The target is the tRNA-splicing endonuclease subunit Sen15 domain-containing protein from Dothideomycetes.

Target sequence: MAMESPSKALVPAPSALTNLLKSQTPPSSHPAHLHHLALQIQHNLQHQHGWTALRIHTHSPVNHTPLQRPLLSGLPPHRLYTHPDEQAELLKELERRRKAARKSGISADSENVVVPEPEREWVLPTKLNEKWSLGRMAEVFDGVEIAPPSGENNVRDVSEEESGKQGNENKWKQTKRIVLATVDEDSTVVYYIVHDGVVKPRQN

Starting minibinder: SEEEIMKELMAKFESGELGLEFESDDMKISSKKFFEAAMEYFKSKGLDLDEVLKNNPEVAREFFEFLEEYGFITPIN

A model of the two together, with the target as the first chain:
Amino acid sequence: MAMESPSKALVPAPSALTNLLKSQTPPSSHPAHLHHLALQIQHNLQHQHGWTALRIHTHSPVNHTPLQRPLLSGLPPHRLYTHPDEQAELLKELERRRKAARKSGISADSENVVVPEPEREWVLPTKLNEKWSLGRMAEVFDGVEIAPPSGENNVRDVSEEESGKQGNENKWKQTKRIVLATVDEDSTVVYYIVHDGVVKPRQN
Amino acid sequence: SEEEIMKELMAKFESGELGLEFESDDMKISSKKFFEAAMEYFKSKGLDLDEVLKNNPEVAREFFEFLEEYGFITPIN
């Protein structure tokens, strides 16, 4: 009964301001239509494209401030992007395995191809007709890390090593990227990968 | 005219006239710096690049093909 009254404002612990800000972060820190858009794309990724471990993010893992809009992260069923140098190394490994198989006399091609493991990806929800800005894309990149946080259920950090291992484990993943998801009027979703940096073009 | 301005932007990028710095080790250009330079170029011509792309499907297609060619975007099937 007394907990329902304003007089139950207990003196909080030393980090209470941080907890108050998090507990008081309203569901409406972003407009409801942006949350609905994120949920729509989450549903599409899960059911049409087989993504797992999907999570909606309202705050930057880099600086803990609100993102420009809700973002998603998740694990696609297959690798979406393979760095060209990584691709070259995968081909070299495949050739080594084929050569070893022929030398040992294994005639059946029962060796599995070398397939890169899927990686967690950031997703930026947008609508086709909204006023999107390329400058806003740059600001989105400033608010995210190269690797999205783990989509594990427990928000409590069980171990620093587990969090660190789920960071940037792929040595070729050195540039931020985000999957741009755009919903048209027919609720069709189109996806592109947008990269934070590119290789310098050759002159001539 | 908007198409001409877009072609001028693309030519300036390819020639290096946008003043974008390349890191010699990686030969890498920041997408943020390129997007900012593209927006400033159109602004210098009295135009808003985002509105140009929205209102001109052919110009938008040329721009996105350019972005894909240079690796700023990668389509997903």
């Amino acid at each position: 009964m007394a907990m329902e009254s304003p007089s139950k404002a207990l003196v909080p612990a030393p980090s209470a301001l941080t907890n108050l800000l998090k507990s008081q972060t309203p569901p409406s820190s972003h407009p409801a239509h942006l949350h609905h858009l994120a949920l729509q794309i989450q549903h599409n990724l899960q059911h049409q494209h087989g993504w797992t471990a999907l999570r909606i993010h309202t705050h930057s893992p880099v600086n803990h401030t609100p993102l420009q809009r809700p973002l998603l992260s998740g694990l696609p069923p297959h690798r979406l992007y393979t760095h060209p140098d990584e691709q070259a190394e995968l081909l070299k490994e495949l050739e080594r395995r084929r050569k070893a198989a022929r030398k040992s006399g294994i005639s059946a091609d029962s060796e599995n191809v070398v397939v890169p493991e899927p990686e967690r990806e950031w997703v930026l929800p947008t609508k086709l007709n909204e006023k999107w800005s390329l400058g806003r894309m740059a600001e989105v990149f400033d608010g995210v890390e190269i690797a999205p946080p783990s989509g594990e259920n427990n928000v409590r950090d069980v171990s620093e090593e587990e969090s660190g291992k789920q960071g940037n484990e792929n040595k070729w993943k050195q540039t931020k990227r985000i999957v741009l998801a755009t919903v048209d009027e027919d609720s069709t979703v189109v996806y592109y990968i947008v990269h934070d940096g590119v290789v310098k073009p050759r002159q001539n | 005219s908007e198409e001409e301005i877009m072609k001028e932007l693309m030519a300036k990028f390819e020639s290096g006239e946008l003043g974008l710095e390349f890191e010699s080790d990686d030969m890498k250009i920041s997408s943020k710096k390129f997007f900012e330079a593209a927006m400033e170029y159109f602004k210098s011509k009295g135009l808003d690049l985002d509105e140009v792309l929205k209102n001109n499907p052919e110009v938008a297609r040329e721009f996105f093909e350019f972005l894909e060619e240079y690796g700023f975007i990668t389509p997903i099937n």

All structures and binding outcomes described here are computed predictions, not measurements.

The first mutant swaps binder Lys28 to Ala, Glu51 to Arg and Ile76 to Val. Lys28 hydrogen-bonds to target Thr175, Glu51 grazes target Lys131, and Ile76 nestles among target Val179, Tyr191, Tyr192 and Ile193. After these swaps, the binder is predicted to bind more loosely. No reliable pose emerges, but shortening two contacting side chains may cost packing.

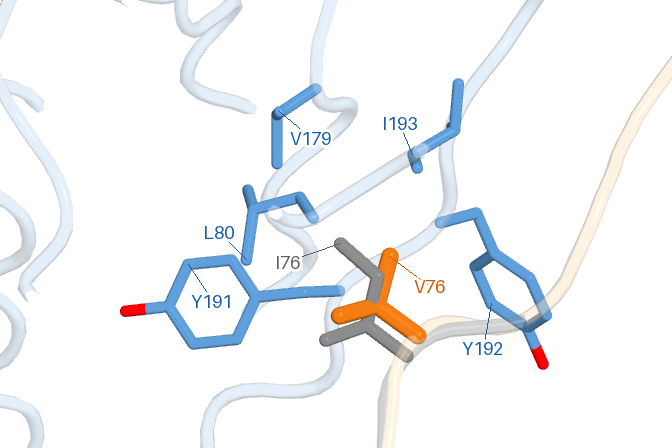
Ile76 to Val, with the old side chain gray, the new one orange, and target Leu80, Val179 and Tyr191 to Ile193 blue. Dashes in these pictures mark polar contacts in a single prediction; only those that persist from model to model count as bonds in the text.

The next mutant swaps Met39 to Gly, Phe63 to Leu and Ile73 to Phe. The helical Met39 and Phe63 both touch target Leu134, while Ile73, in the binder's strand, meets target Val194. Should these swaps be made, predicted recognition deteriorates sharply. The complex is too uncertain to inspect; a thinner cover over Leu134 or a helix loosened by glycine could be responsible.

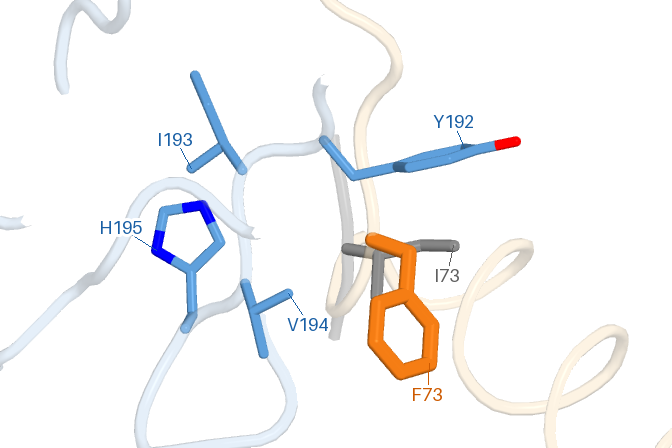
Ile73 to Phe, beside target Tyr192, Ile193, Val194 and His195.

Ile29 to Gln comes with Asp50 to Lys. Loop residue Ile29 pairs its backbone with target Val198, and Asp50 hydrogen-bonds to target Ser133 and the Leu134 backbone. With both swaps, modelled binding comes out far weaker than for the working design, still the starting sequence. There is no dependable pose, though lysine's side chain cannot accept hydrogen bonds as aspartate's does, which may contribute.

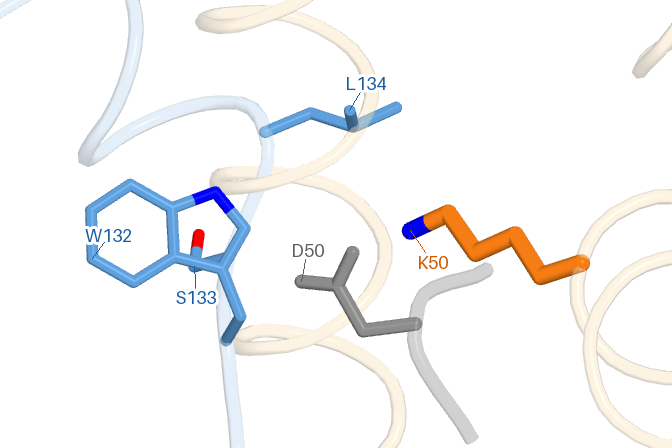
Asp50 to Lys, overlaid on the earlier pose beside target Trp132, Ser133 and Leu134.

Another mutant changes Ile29, the backbone partner of target Val198, to Val, and Lys54, which brushes target Asn129 and Lys131, to Gln. The computed outcome for target engagement is a loss. Both swaps look mild, and without a trustworthy pose the contacts offer no explanation.

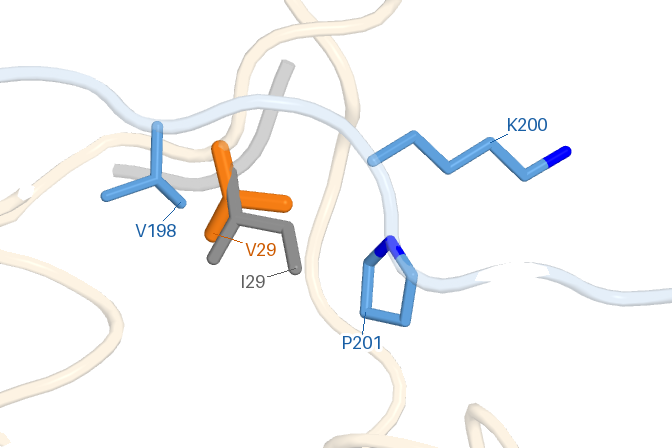
Ile29 to Val, near target Val198, Lys200 and Pro201.

Ile29 to Ser and Ile76 to Phe alter the same backbone partner and the residue lying against target Val179 and Ile193. The prediction for this pair: probably a much worse binder. Its placement is uncertain. Serine may offer the loop too little support, or the rigid ring may fit the hydrophobic patch poorly.

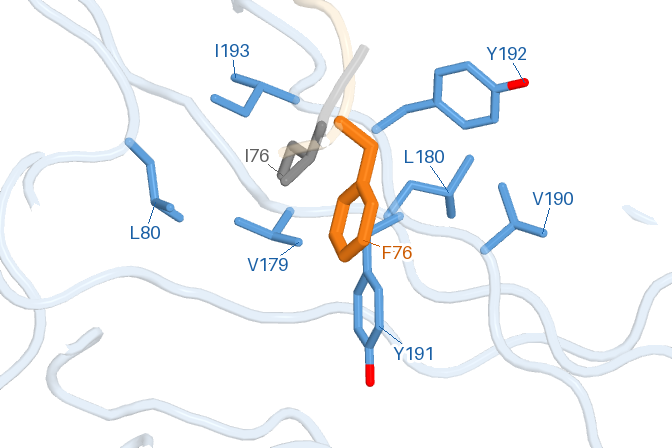
Ile76 to Phe, overlaid on the earlier pose among target residues including Leu80, Val179, Tyr191 and Ile193.

Phe35 to Ile, Met39 to Phe and Phe63 to Leu change three helical residues that all touch target Leu134. After these swaps, the binder is expected to bind far more loosely. No convincing complex forms. All three remain hydrophobic, which suggests that shape matters here, for the interface or the binder's own fold.

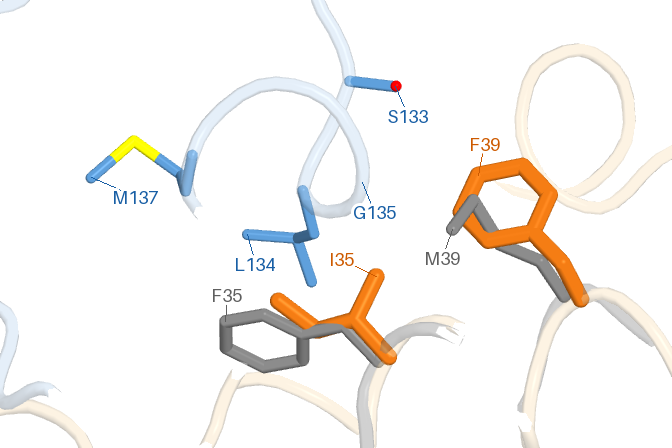
Phe35 to Ile and Met39 to Phe, beside target Ser133, Leu134, Gly135 and Met137.

The next mutant combines Met27 to Arg, Ser31 to Thr and Ile76 to Leu. Met27 lies along target Lys200, Ser31 hydrogen-bonds to the target backbone from His195 to Gly197, and Ile76 occupies the patch around target Val179. With these swaps, predicted binding comes out stronger, and all three enter the working design. Arg27 reaches target Val199 and Arg202, Thr31 keeps the bonds to His195 and Asp196, and Leu76 gains target Leu80 in place of Tyr192. Binder Glu21 also forms a salt bridge with Lys200. Leucine may suit the patch better, but no swap is isolated.

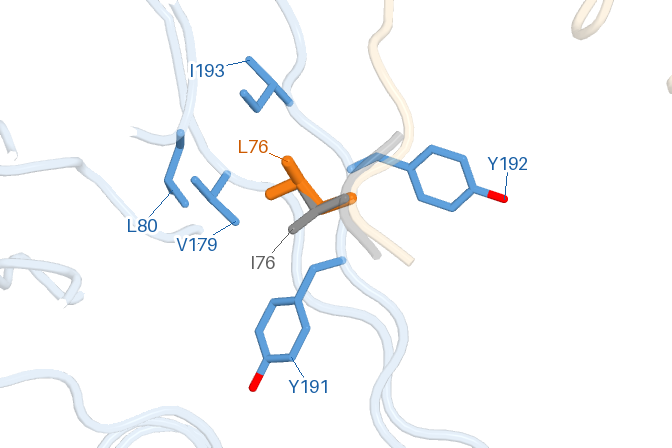
Ile76 to Leu, among target Leu80, Val179 and Tyr191 to Ile193.

Leu49 to Asp and Leu76 to Val change a helical contact with target Leu134 and the residue touching target Leu80 and Val179. Should both be made, recognition is predicted to deteriorate. Asp49 gains a hydrogen bond to the Leu134 backbone, but binder Asp50 loses its own. Val76 loses Val179 and the backbone bond to target Tyr191, so valine may be too short, consistent with the first mutant.

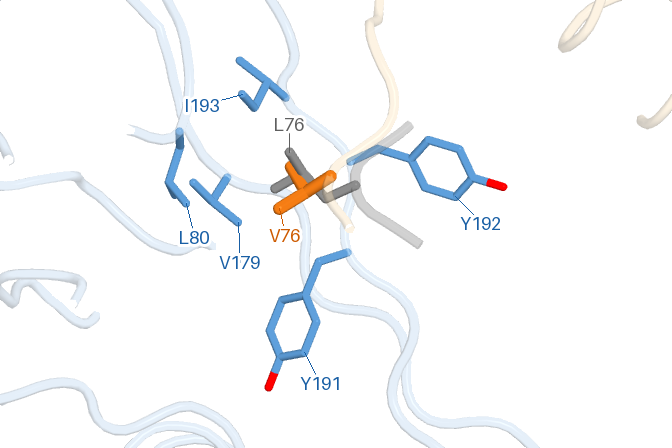
Leu76 to Val, among target Leu80, Val179 and Tyr191 to Ile193.

Glu21 to Val and Arg27 to Ala replace two loop residues that engage target Lys200, through a salt bridge and hydrogen bonds respectively. With this pair, computed binding comes out about equal to the working design, which is retained. Val21 makes no lasting contact and Ala27 only skims the target. The lost contacts may be worth little, or removing the repulsion between Arg27 and target Arg202 may offset them.

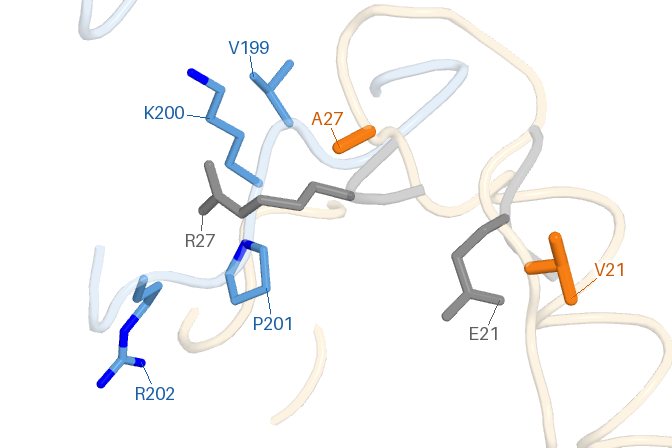
Arg27 to Ala and Glu21 to Val, near target Val199 to Arg202.

Thr74 to Tyr and Pro75 to Tyr fall in the binder's strand, where Thr74 hydrogen-bonds to target Ile193 and His195 and Pro75 rests on target Tyr192. The predicted outcome for engagement is a large loss. Tyr74 keeps the backbone pairing but drops the His195 bond, and Tyr75 adds target Val190. The extra packing apparently cannot replace that bond or proline's rigidity.

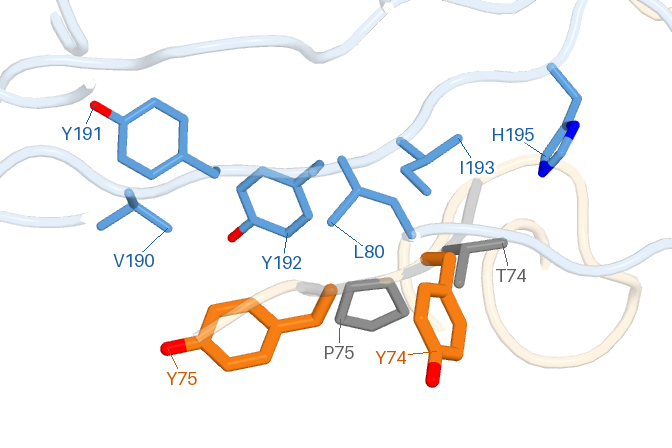
Thr74 to Tyr and Pro75 to Tyr, beside target Leu80, Val190 to Ile193, and His195.

Lys28 to Ala returns alongside Gly71 to Pro and Phe72 to Asn. Lys28 bonds to target Thr175, Gly71 lightly contacts target His195 and Val198, and Phe72 covers Val198 while pairing backbones with His195. After these swaps, the binder is predicted to bind much more loosely. The pose is unresolved. Proline may distort the loop before the strand, and asparagine gives up a hydrophobic surface.

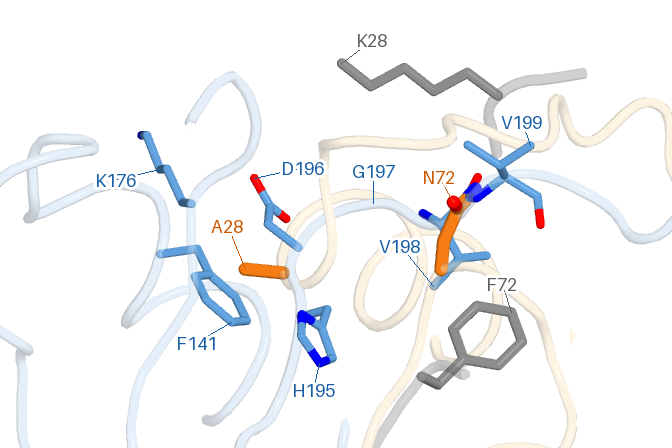
Phe72 to Asn and Lys28 to Ala, overlaid on the earlier pose near target Phe141, Lys176 and His195 to Val199.

Phe22 to Tyr, Lys28 to Arg and Phe72 to Met are all loop swaps. Phe22 has no steady partner, Lys28 reaches target Thr175, and Phe72 meets target His195 and Val198. Should these be made, modelled recognition improves, so all three are carried forward. Tyr22 still lacks a partner, but Arg28 stretches over target Thr175, His195, Val198 and Val199 and bonds to the Gly197 backbone. Met72 adds target Leu134, Val194 and Gly197, and binder Phe13 gains target Val198 and Pro201. Broader packing by long, flexible side chains plausibly outweighs losing the Glu21 salt bridge and some Thr31 hydrogen bonds.

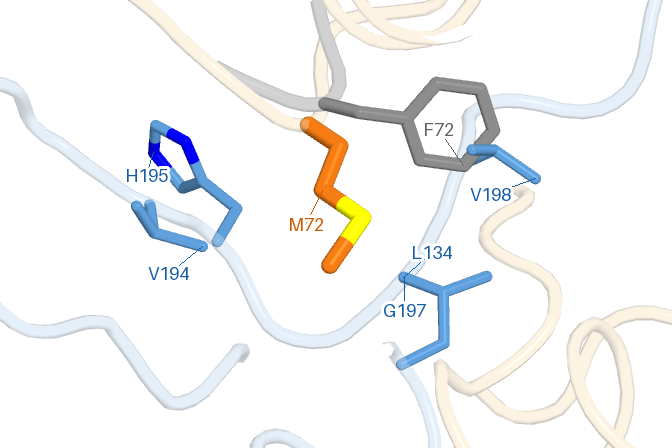
Phe72 to Met, among target Leu134, Val194, His195, Gly197 and Val198.

Arg27 to Glu is paired with Phe35 to Tyr. Arg27 pairs backbones with target Lys200 near the like-charged target Arg202, and Phe35 sits on target Leu134 and Gly135. With these swaps, predicted binding comes out stronger, and both join the working design. Glu27 keeps the pairing and hydrogen-bonds to target His83, while Tyr35 retains the old contacts. Binder Tyr22 now touches target Pro201, and binder Ser24 bonds to Lys200. An acid probably suits this basic stretch, though Tyr35 may share the credit.

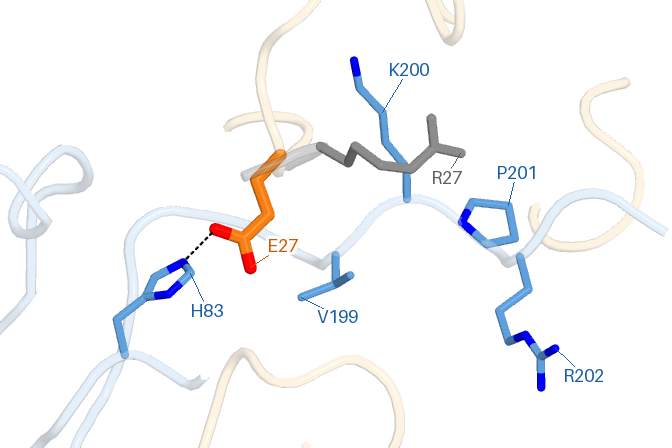
Arg27 to Glu, near target His83 and Val199 to Arg202.

Lys32 to Leu, Phe63 to Tyr and Leu67 to Glu lie in helices. Lys32 grazes target Ala138 and Asp142, Phe63 presses on target Leu134, and Leu67 just reaches target Leu134 and Val198. The computed outcome is a large loss of engagement. No reliable pose is available, but polar groups at 63 and 67 may disrupt a hydrophobic cluster.

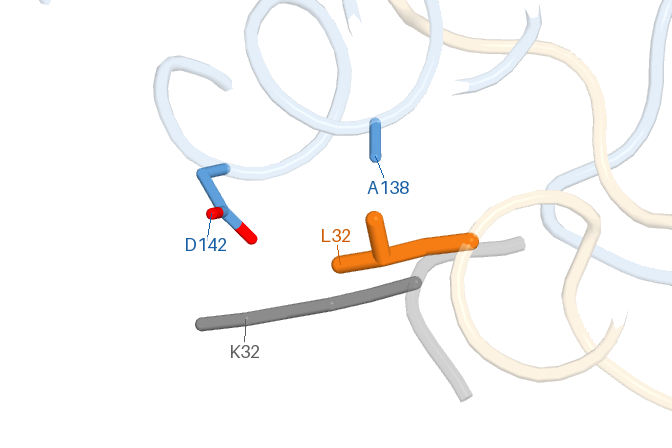
Lys32 to Leu, overlaid on the earlier pose beside target Ala138 and Asp142.

Another mutant swaps Asp26 to Glu, Ile29 to Tyr and Leu67 to Ile. The Asp26 backbone bonds to target Lys200, Ile29 lies against Lys200 while pairing with target Val198, and Leu67 skims target Leu134 and Val198. The prediction for this trio: probably a far worse binder. Its contacts cannot be read with confidence. Every mutant replacing Ile29 fares worse, hinting that its shape matters, although it never changes alone.

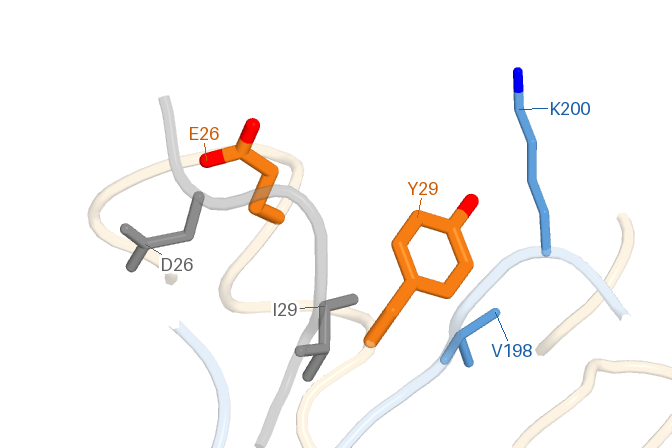
Ile29 to Tyr and Asp26 to Glu, beside target Val198 and Lys200.

The best design, predicted to bind far better than the start, carries Tyr22, Glu27, Arg28, Thr31, Tyr35, Met72 and Leu76.

Final sequence: SEEEIMKELMAKFESGELGLEYESDDERISTKKFYEAAMEYFKSKGLDLDEVLKNNPEVAREFFEFLEEYGMITPLN

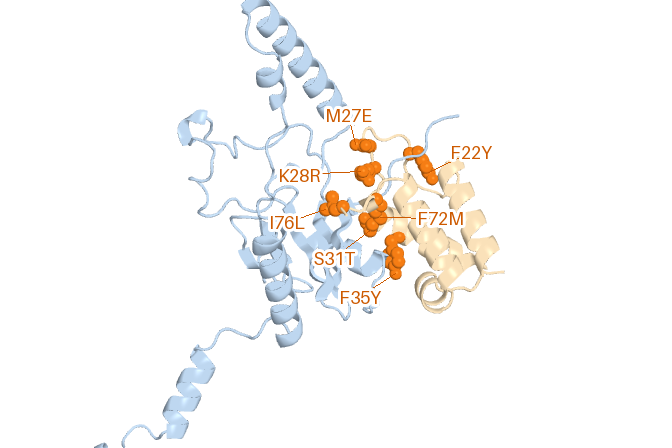
The final complex, with the target pale blue, the binder pale orange, and side chains that differ from the start as orange spheres.

The predictions favor a binder that follows target Tyr191 to Lys200 with backbone hydrogen bonds, here from binder positions 27, 29, 70, 72, 74 and 76. Along this track they favor Leu76 on the hydrophobic patch, Thr74 and Pro75 in the strand, a flexible Met72, a long Arg28, an unchanged Ile29, an acidic Glu27 near target His83, and a small hydroxyl side chain at 31 beside target Asp196. Target Leu134 is best covered by the binder's aromatic Phe34, Tyr35 and Phe63, and target Pro201 by binder Phe13, Tyr22 and Tyr70. The predictions disfavor valine or phenylalanine at 76, tyrosines at 74 and 75, proline at 71 with asparagine at 72, and shrinking or charging the cluster around Leu134. Because every swap comes in a group, each single-position preference remains an inference.